The starting design was a 112-residue nanobody, modelled against a mostly helical surface of a KH domain-containing protein from Cyanophyceae. Every structure and every effect on binding described here was computed rather than measured.

Target sequence: MPDYATLTRLLIEPLVEDPASLHIDLEATCGGGRIWVRVSFDNQDKGRVFGRGGRTLTAIRQILISSALMVGQRLNVEVHNPMARPDHPSRRGDWA

Starting nanobody: EVQLVESGGGLVQAGGSLRLSCVASGITVSKSIMAWYRQPPGNERDWVATIVRSYEVYADSVKGRFTVSRDNAKNTLYLQMNSLEPEDTATYYCWDLLREIWGQGTLVTVSS

Predicted starting complex, target first:
Amino acid sequence: MPDYATLTRLLIEPLVEDPASLHIDLEATCGGGRIWVRVSFDNQDKGRVFGRGGRTLTAIRQILISSALMVGQRLNVEVHNPMARPDHPSRRGDWA
Amino acid sequence: EVQLVESGGGLVQAGGSLRLSCVASGITVSKSIMAWYRQPPGNERDWVATIVRSYEVYADSVKGRFTVSRDNAKNTLYLQMNSLEPEDTATYYCWDLLREIWGQGTLVTVSS
């Protein structure tokens, strides 16, 4: 299985100011046939991670999805910003 | 100023090979996330390949035929295209993910 966490970090870490704010979670469902990559980072970095018209994030999704297809997996990237609201309760279980 | 300049395009027969170059200035290719895209006539830009650190990732349509690489001494990104098909006809662009910068493109025409 490709190391999706390492690849996701390589793609997104240069776009965030503080690497410690970048959290990546992986979940496999459908017996391992589907991979969920869940990403959160400081809200101040949203513009750089998404890029103009969302083009940077689209490129990142394409890279990850294509990596999964090479080994017969389907992959979804979900971006969540619990740190975008520092006083907002963190989401449990699914995103930590 | 950051610039990306593609070259190496041209007319090639189906089954042939061509190597594209993207010379970068103002950035260091080895420390960047670099990609190739292509725009077929009358169509949108399609992703072709990306290189990041030791990872090379390819679109399914070019896997096994195209190879992305770089030469750090020349600060240059390459796309080696083998077994070319008429469907590969497009303007090819290099792209820097971090800076969201495109080159001017180089035209590849594959004749049958």

Residues were numbered sequentially along each chain, without an antibody numbering scheme. The binder's CDR1 residue Ile33 rested on target Leu11. In CDR2, Arg53 met target Leu10, Tyr55 covered Thr6, Leu7 and Leu10, and Thr50 and Val57 lay against Ile63, with Val57 also reaching Ser66. Framework Trp47 shared target Ile63 and Ser66, while framework Lys63 met target Met70. In CDR3, Trp95 touched target Ala59, Leu97 and Leu98 gathered around Leu15, and Glu100 made hydrogen bonds to the target. All mutations below were in the binder.

In the first round, Val57Thr was compared with the starting design, and its predicted binding was judged far worse. Valine had sat against target Ile63 and Ser66, whereas the variant could not be placed reliably. Threonine has nearly the same shape but trades a methyl for a hydroxyl, which suggested that this site needed a nonpolar side chain.

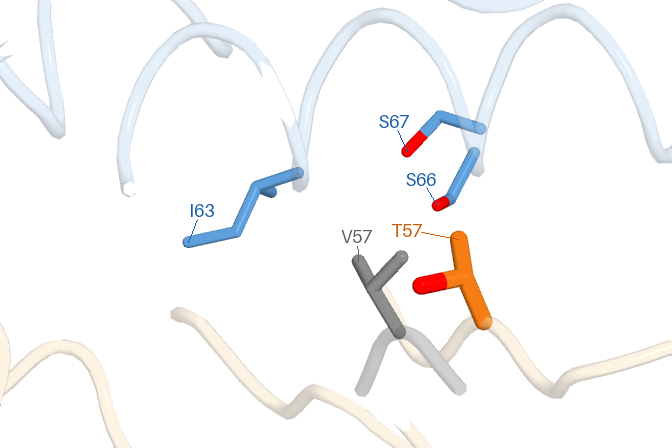
Val57Thr beside target Ile63, Ser66 and Ser67, with the old side chain in gray, the new one in orange and target residues in blue. Throughout, dashed lines are the polar contacts of just the one model drawn; the discussion ignores those that don't recur across predictions.

With Val52Ile, Tyr55Thr and Val57His in round two, the binder was predicted to bind far less readily, and its position became uncertain. Val52 had only grazed target Leu7, Leu10 and Leu11. The other mutations removed an aromatic ring from the leucines and brought a polar ring to Ile63, and either could have been costly.

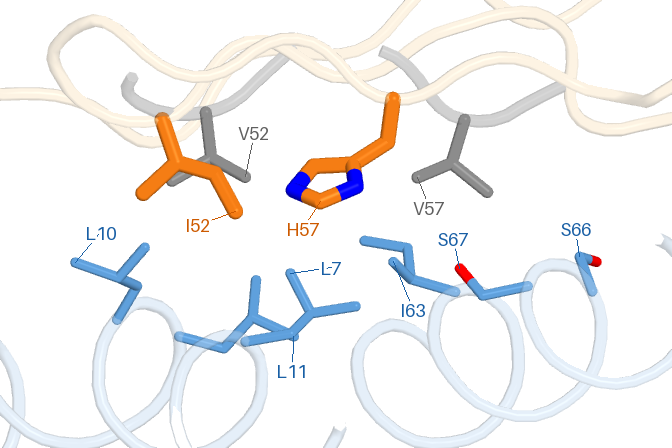
Val57His and Val52Ile with target Leu7, Leu10, Leu11, Ile63 and Ser66.

Owing to Arg53Ser, Tyr55Thr and Leu98Pro in round three, the modelled complex weakened greatly. No dependable arrangement emerged. Both side chains covering target Leu10 had been shortened, and proline may have distorted CDR3 beside Leu15, but these effects could not be separated.

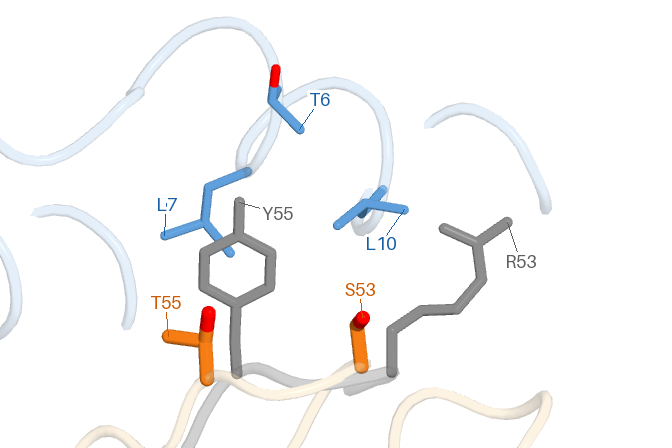
Tyr55Thr and Arg53Ser with target Thr6, Leu7 and Leu10.

Tyr55His, in round four, was predicted to reduce affinity sharply. Tyrosine had spread across target Thr6, Leu7 and Leu10, while the histidine variant found no settled position. A smaller, more polar ring was probably a poor cover for these leucines.

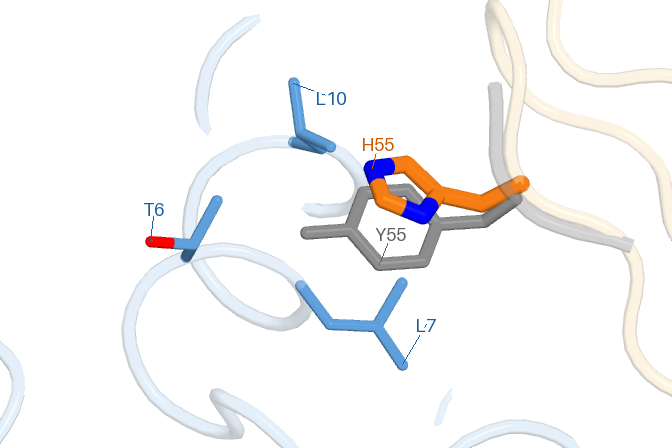
Tyr55His, laid onto the earlier design's pose, with target Thr6, Leu7 and Leu10.

Round five combined Ile33Val, Leu97Thr and Leu98Ile, and computed binding was judged much poorer. The original residues had covered target Leu11, Leu15 and Thr56, and the variant's placement was unreliable. Less hydrocarbon at positions 33 and 97 may have loosened the fit, although no mutation was isolated.

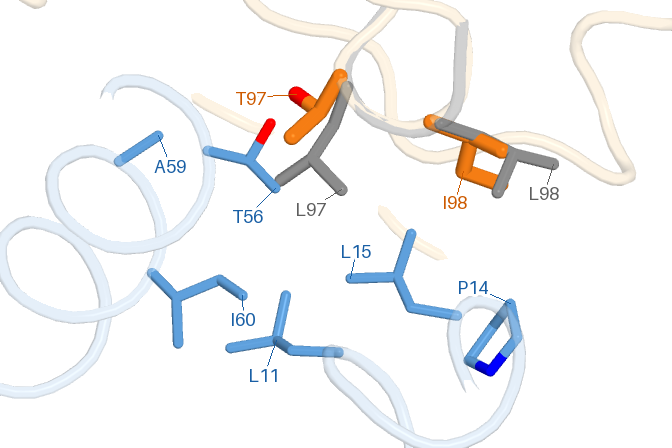
Leu97Thr and Leu98Ile, laid onto the earlier design's pose, with target Leu11, Pro14, Leu15 and Thr56.

Carrying Leu98Val in round six, the binder was expected to bind far more readily. Leucine had touched target Leu15, and valine kept that contact while adding Pro14, although binder Tyr55 lost touch with Thr6. The shorter, branched side chain apparently fitted this nonpolar patch more snugly. This variant became the best design so far.

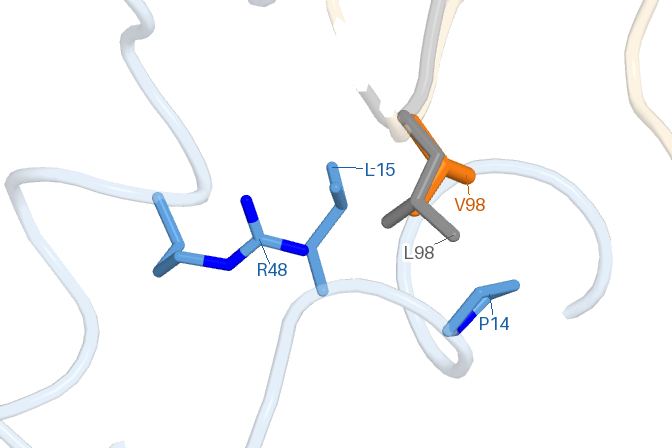
Leu98Val with target Pro14, Leu15 and Arg48.

In round seven, Val52Leu, Arg53Lys and Leu97Arg weakened the predicted complex severely, leaving its geometry in doubt. Val52 and Arg53 had lain by target Leu10, and Leu97 against Thr56. A long, charged arginine in the largely nonpolar surroundings of position 97 was a plausible but unproven cause.

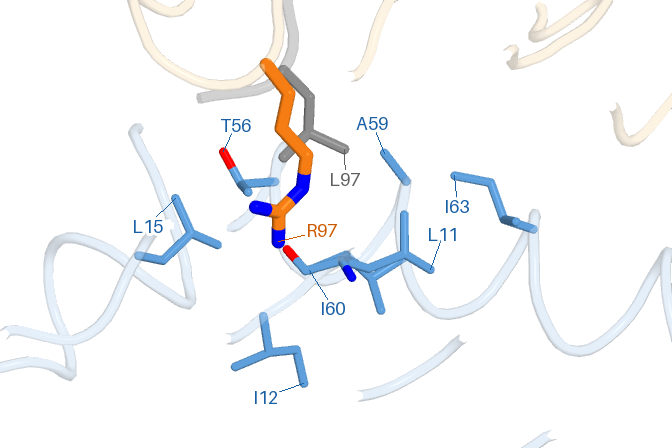
Leu97Arg, laid onto the earlier design's pose, with target Leu11, Leu15, Thr56, Ala59 and Ile60.

Arg53Asn, Val57Leu and Glu100Asn, in round eight, amounted to a large loss of predicted affinity. The replaced residues had met target Leu10, Ile63 and Ser66, and the Arg52 backbone, and no trustworthy model showed what their successors did. Leucine preserved the nonpolar character of position 57, but its own effect was obscured by the other mutations.

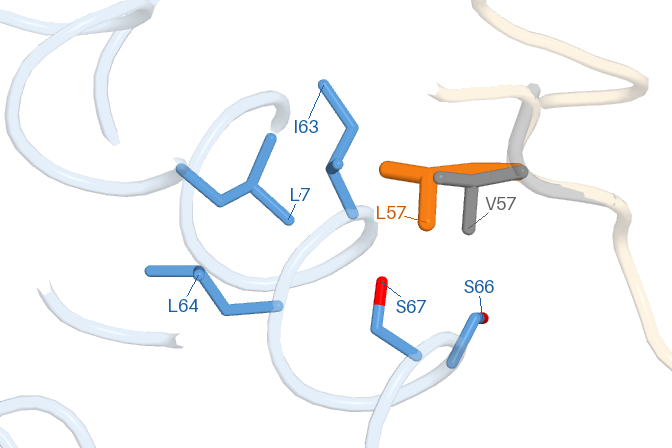
Val57Leu, laid onto the earlier design's pose, with target Leu7, Ile63, Ser66 and Ser67.

When Leu97Val was compared with the best design so far in round nine, its computed binding was far worse. Leucine had reached target Thr56, and the valine variant could not be docked with any certainty. The substitution that had helped at position 98 thus did harm next door, perhaps because position 97 needed leucine's reach.

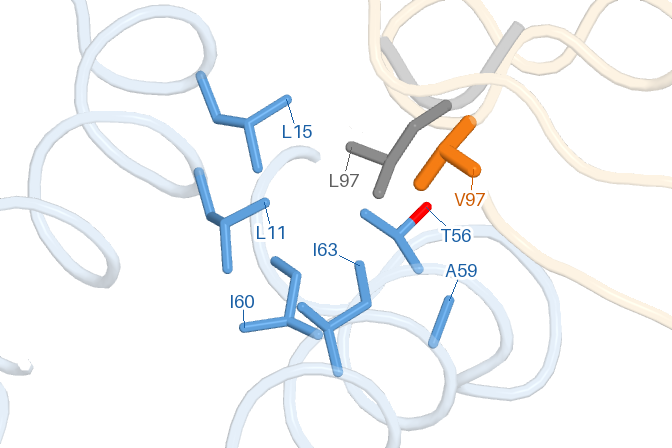
Leu97Val with target Leu11, Leu15, Thr56 and Ala59.

With Arg53Ile, Tyr55Phe and Tyr58Leu in round ten, the binder was predicted to engage much less readily and had no well-defined position. Arg53 and Tyr55 had covered the target's Leu7 and Leu10 patch, while Tyr58 had only brushed Ser66. Making these CDR2 residues more hydrophobic together was evidently unhelpful, though the contacts did not reveal why.

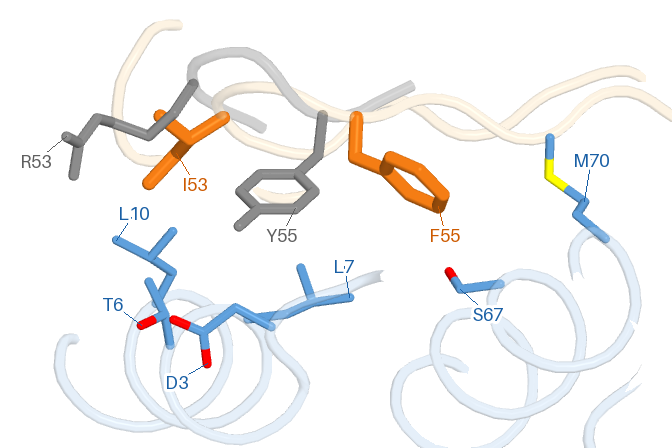
Tyr55Phe and Arg53Ile with target Thr6, Leu7 and Leu10.

Through Ser32Ala, Ser54Glu and Val57Ile in round eleven, the modelled complex strengthened. Positions 32 and 54 made no persistent target contact before or after, and Ile57 met the same Ile63 and Ser66 as valine had. Isoleucine keeps valine's branching and adds a carbon, but the contacts did not explain the gain. All three mutations were carried forward.

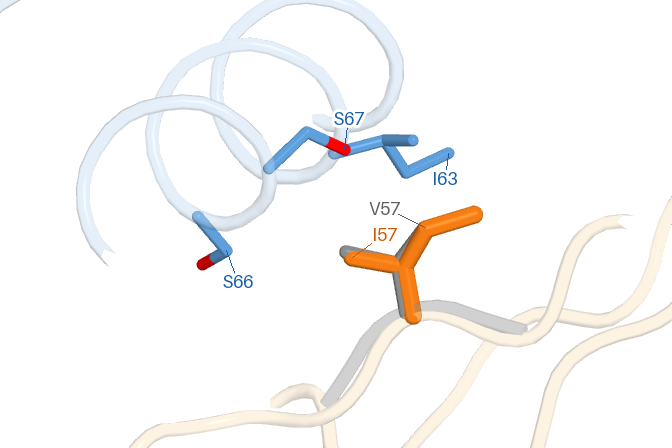
Val57Ile with target Ile63, Ser66 and Ser67.

Thr28Ile, Met34Leu and Ile57Val, in round twelve, were together about neutral for predicted affinity. Neither CDR1 position held a lasting target contact in either form. The restored valine touched target Ile63, Ser66 and Ser67, and binder Val52 settled against Leu10. Either valine or isoleucine therefore seemed acceptable at position 57, which cautioned against crediting the previous gain to isoleucine. The best design so far was retained.

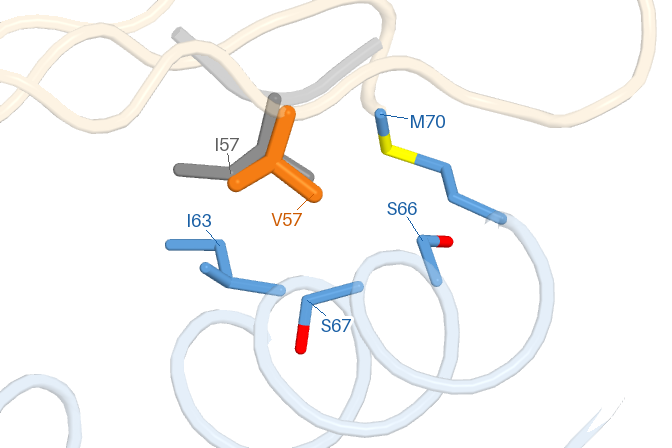
Ile57Val with target Ile63, Ser66, Ser67 and Met70.

Glu100Asn was assessed alone in round thirteen, and predicted binding was judged far worse. Glutamate had lain against target Gly51 and hydrogen-bonded to Thr56 and the Arg52 backbone, whereas the variant lacked a credible placement. Asparagine is both shorter and uncharged, and near the target's arginines the lost charge may have mattered. This mutation could also have accounted for the result of round eight.

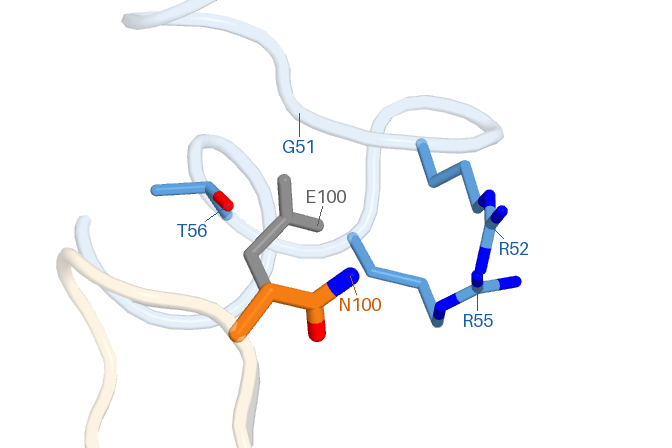
Glu100Asn, laid onto the earlier design's pose, with target Gly51, Arg52, Arg55 and Thr56.

Bearing Thr50Leu, Arg53Phe and Tyr58Asn in round fourteen, the binder was expected to bind far less readily. Thr50 had met target Ile63, Arg53 had met Leu10, and Tyr58 had skimmed Ser66. Leucine might have crowded Ile63, but with the variant's orientation unresolved, no single cause could be assigned.

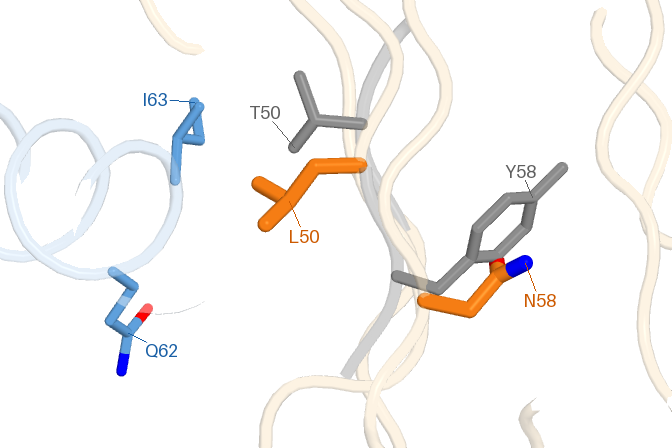
Thr50Leu and Tyr58Asn with target Gln62 and Ile63.

As a result of Glu100Asp in round fifteen, the computed complex strengthened. Aspartate gave up glutamate's contacts with target Gly51, Arg52 and Thr56 and formed a salt bridge with Arg55. Since asparagine is almost the same size and had fared badly, the negative charge appeared to be the important feature, with the shorter side chain presenting it better to Arg55. The mutation was kept.

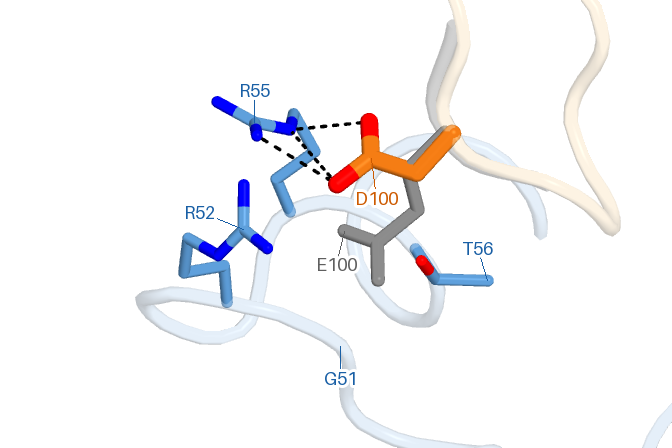
Glu100Asp with target Gly51, Arg52, Arg55 and Thr56.

In round sixteen, Glu54Ser, Ile57Tyr and Val98Ala lowered predicted affinity greatly. Position 54 still had no stable target contact. Tyr57 touched target Ile63 and Ser67 instead of Ile63 and Ser66, and Ala98 scarcely reached Pro14 and Leu15. Binder Val52 gained contact with Leu10, but Trp47 lost Ile63, and Tyr55 lost Leu7 and Leu10. The bulky tyrosine may have displaced its neighbours while alanine left its patch underfilled.

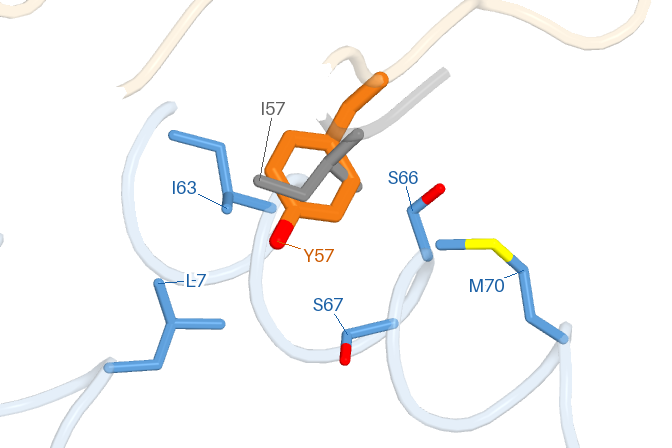
Ile57Tyr with target Leu7, Ile63, Ser66, Ser67 and Met70.

The best design overall was that of round fifteen, carrying Ser32Ala, Ser54Glu, Val57Ile, Leu98Val and Glu100Asp. Its interface was modelled with confidence, and its predicted binding was far better than that of the starting design.

Final nanobody: EVQLVESGGGLVQAGGSLRLSCVASGITVSKAIMAWYRQPPGNERDWVATIVREYEIYADSVKGRFTVSRDNAKNTLYLQMNSLEPEDTATYYCWDLVRDIWGQGTLVTVSS

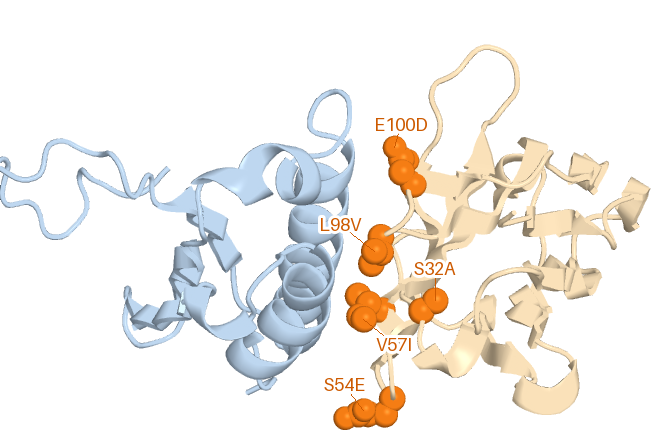
The final complex, with the target in pale blue, the binder in pale orange and the side chains that differ from the start as orange spheres.

Taken together, the predictions favored closely fitted nonpolar contacts on the target's helices, supported by an acidic side chain. The clearest preferences in the binder were for valine at position 98 against target Pro14 and Leu15, leucine at 97 against Thr56, tyrosine at 55 over Leu7 and Leu10, valine or isoleucine at 57 against Ile63 and Ser66, and aspartate at 100 paired with Arg55. Binder Trp47, Lys63 and Trp95 also contributed contacts but were never varied, while Ile33, Thr50 and Arg53 were changed only in combinations that fared poorly. The predictions argued against more polar replacements at 55 and 57, shortening 97 and neutralizing 100, and, less certainly, against a bulky ring at 57 or a side chain as small as alanine at 98.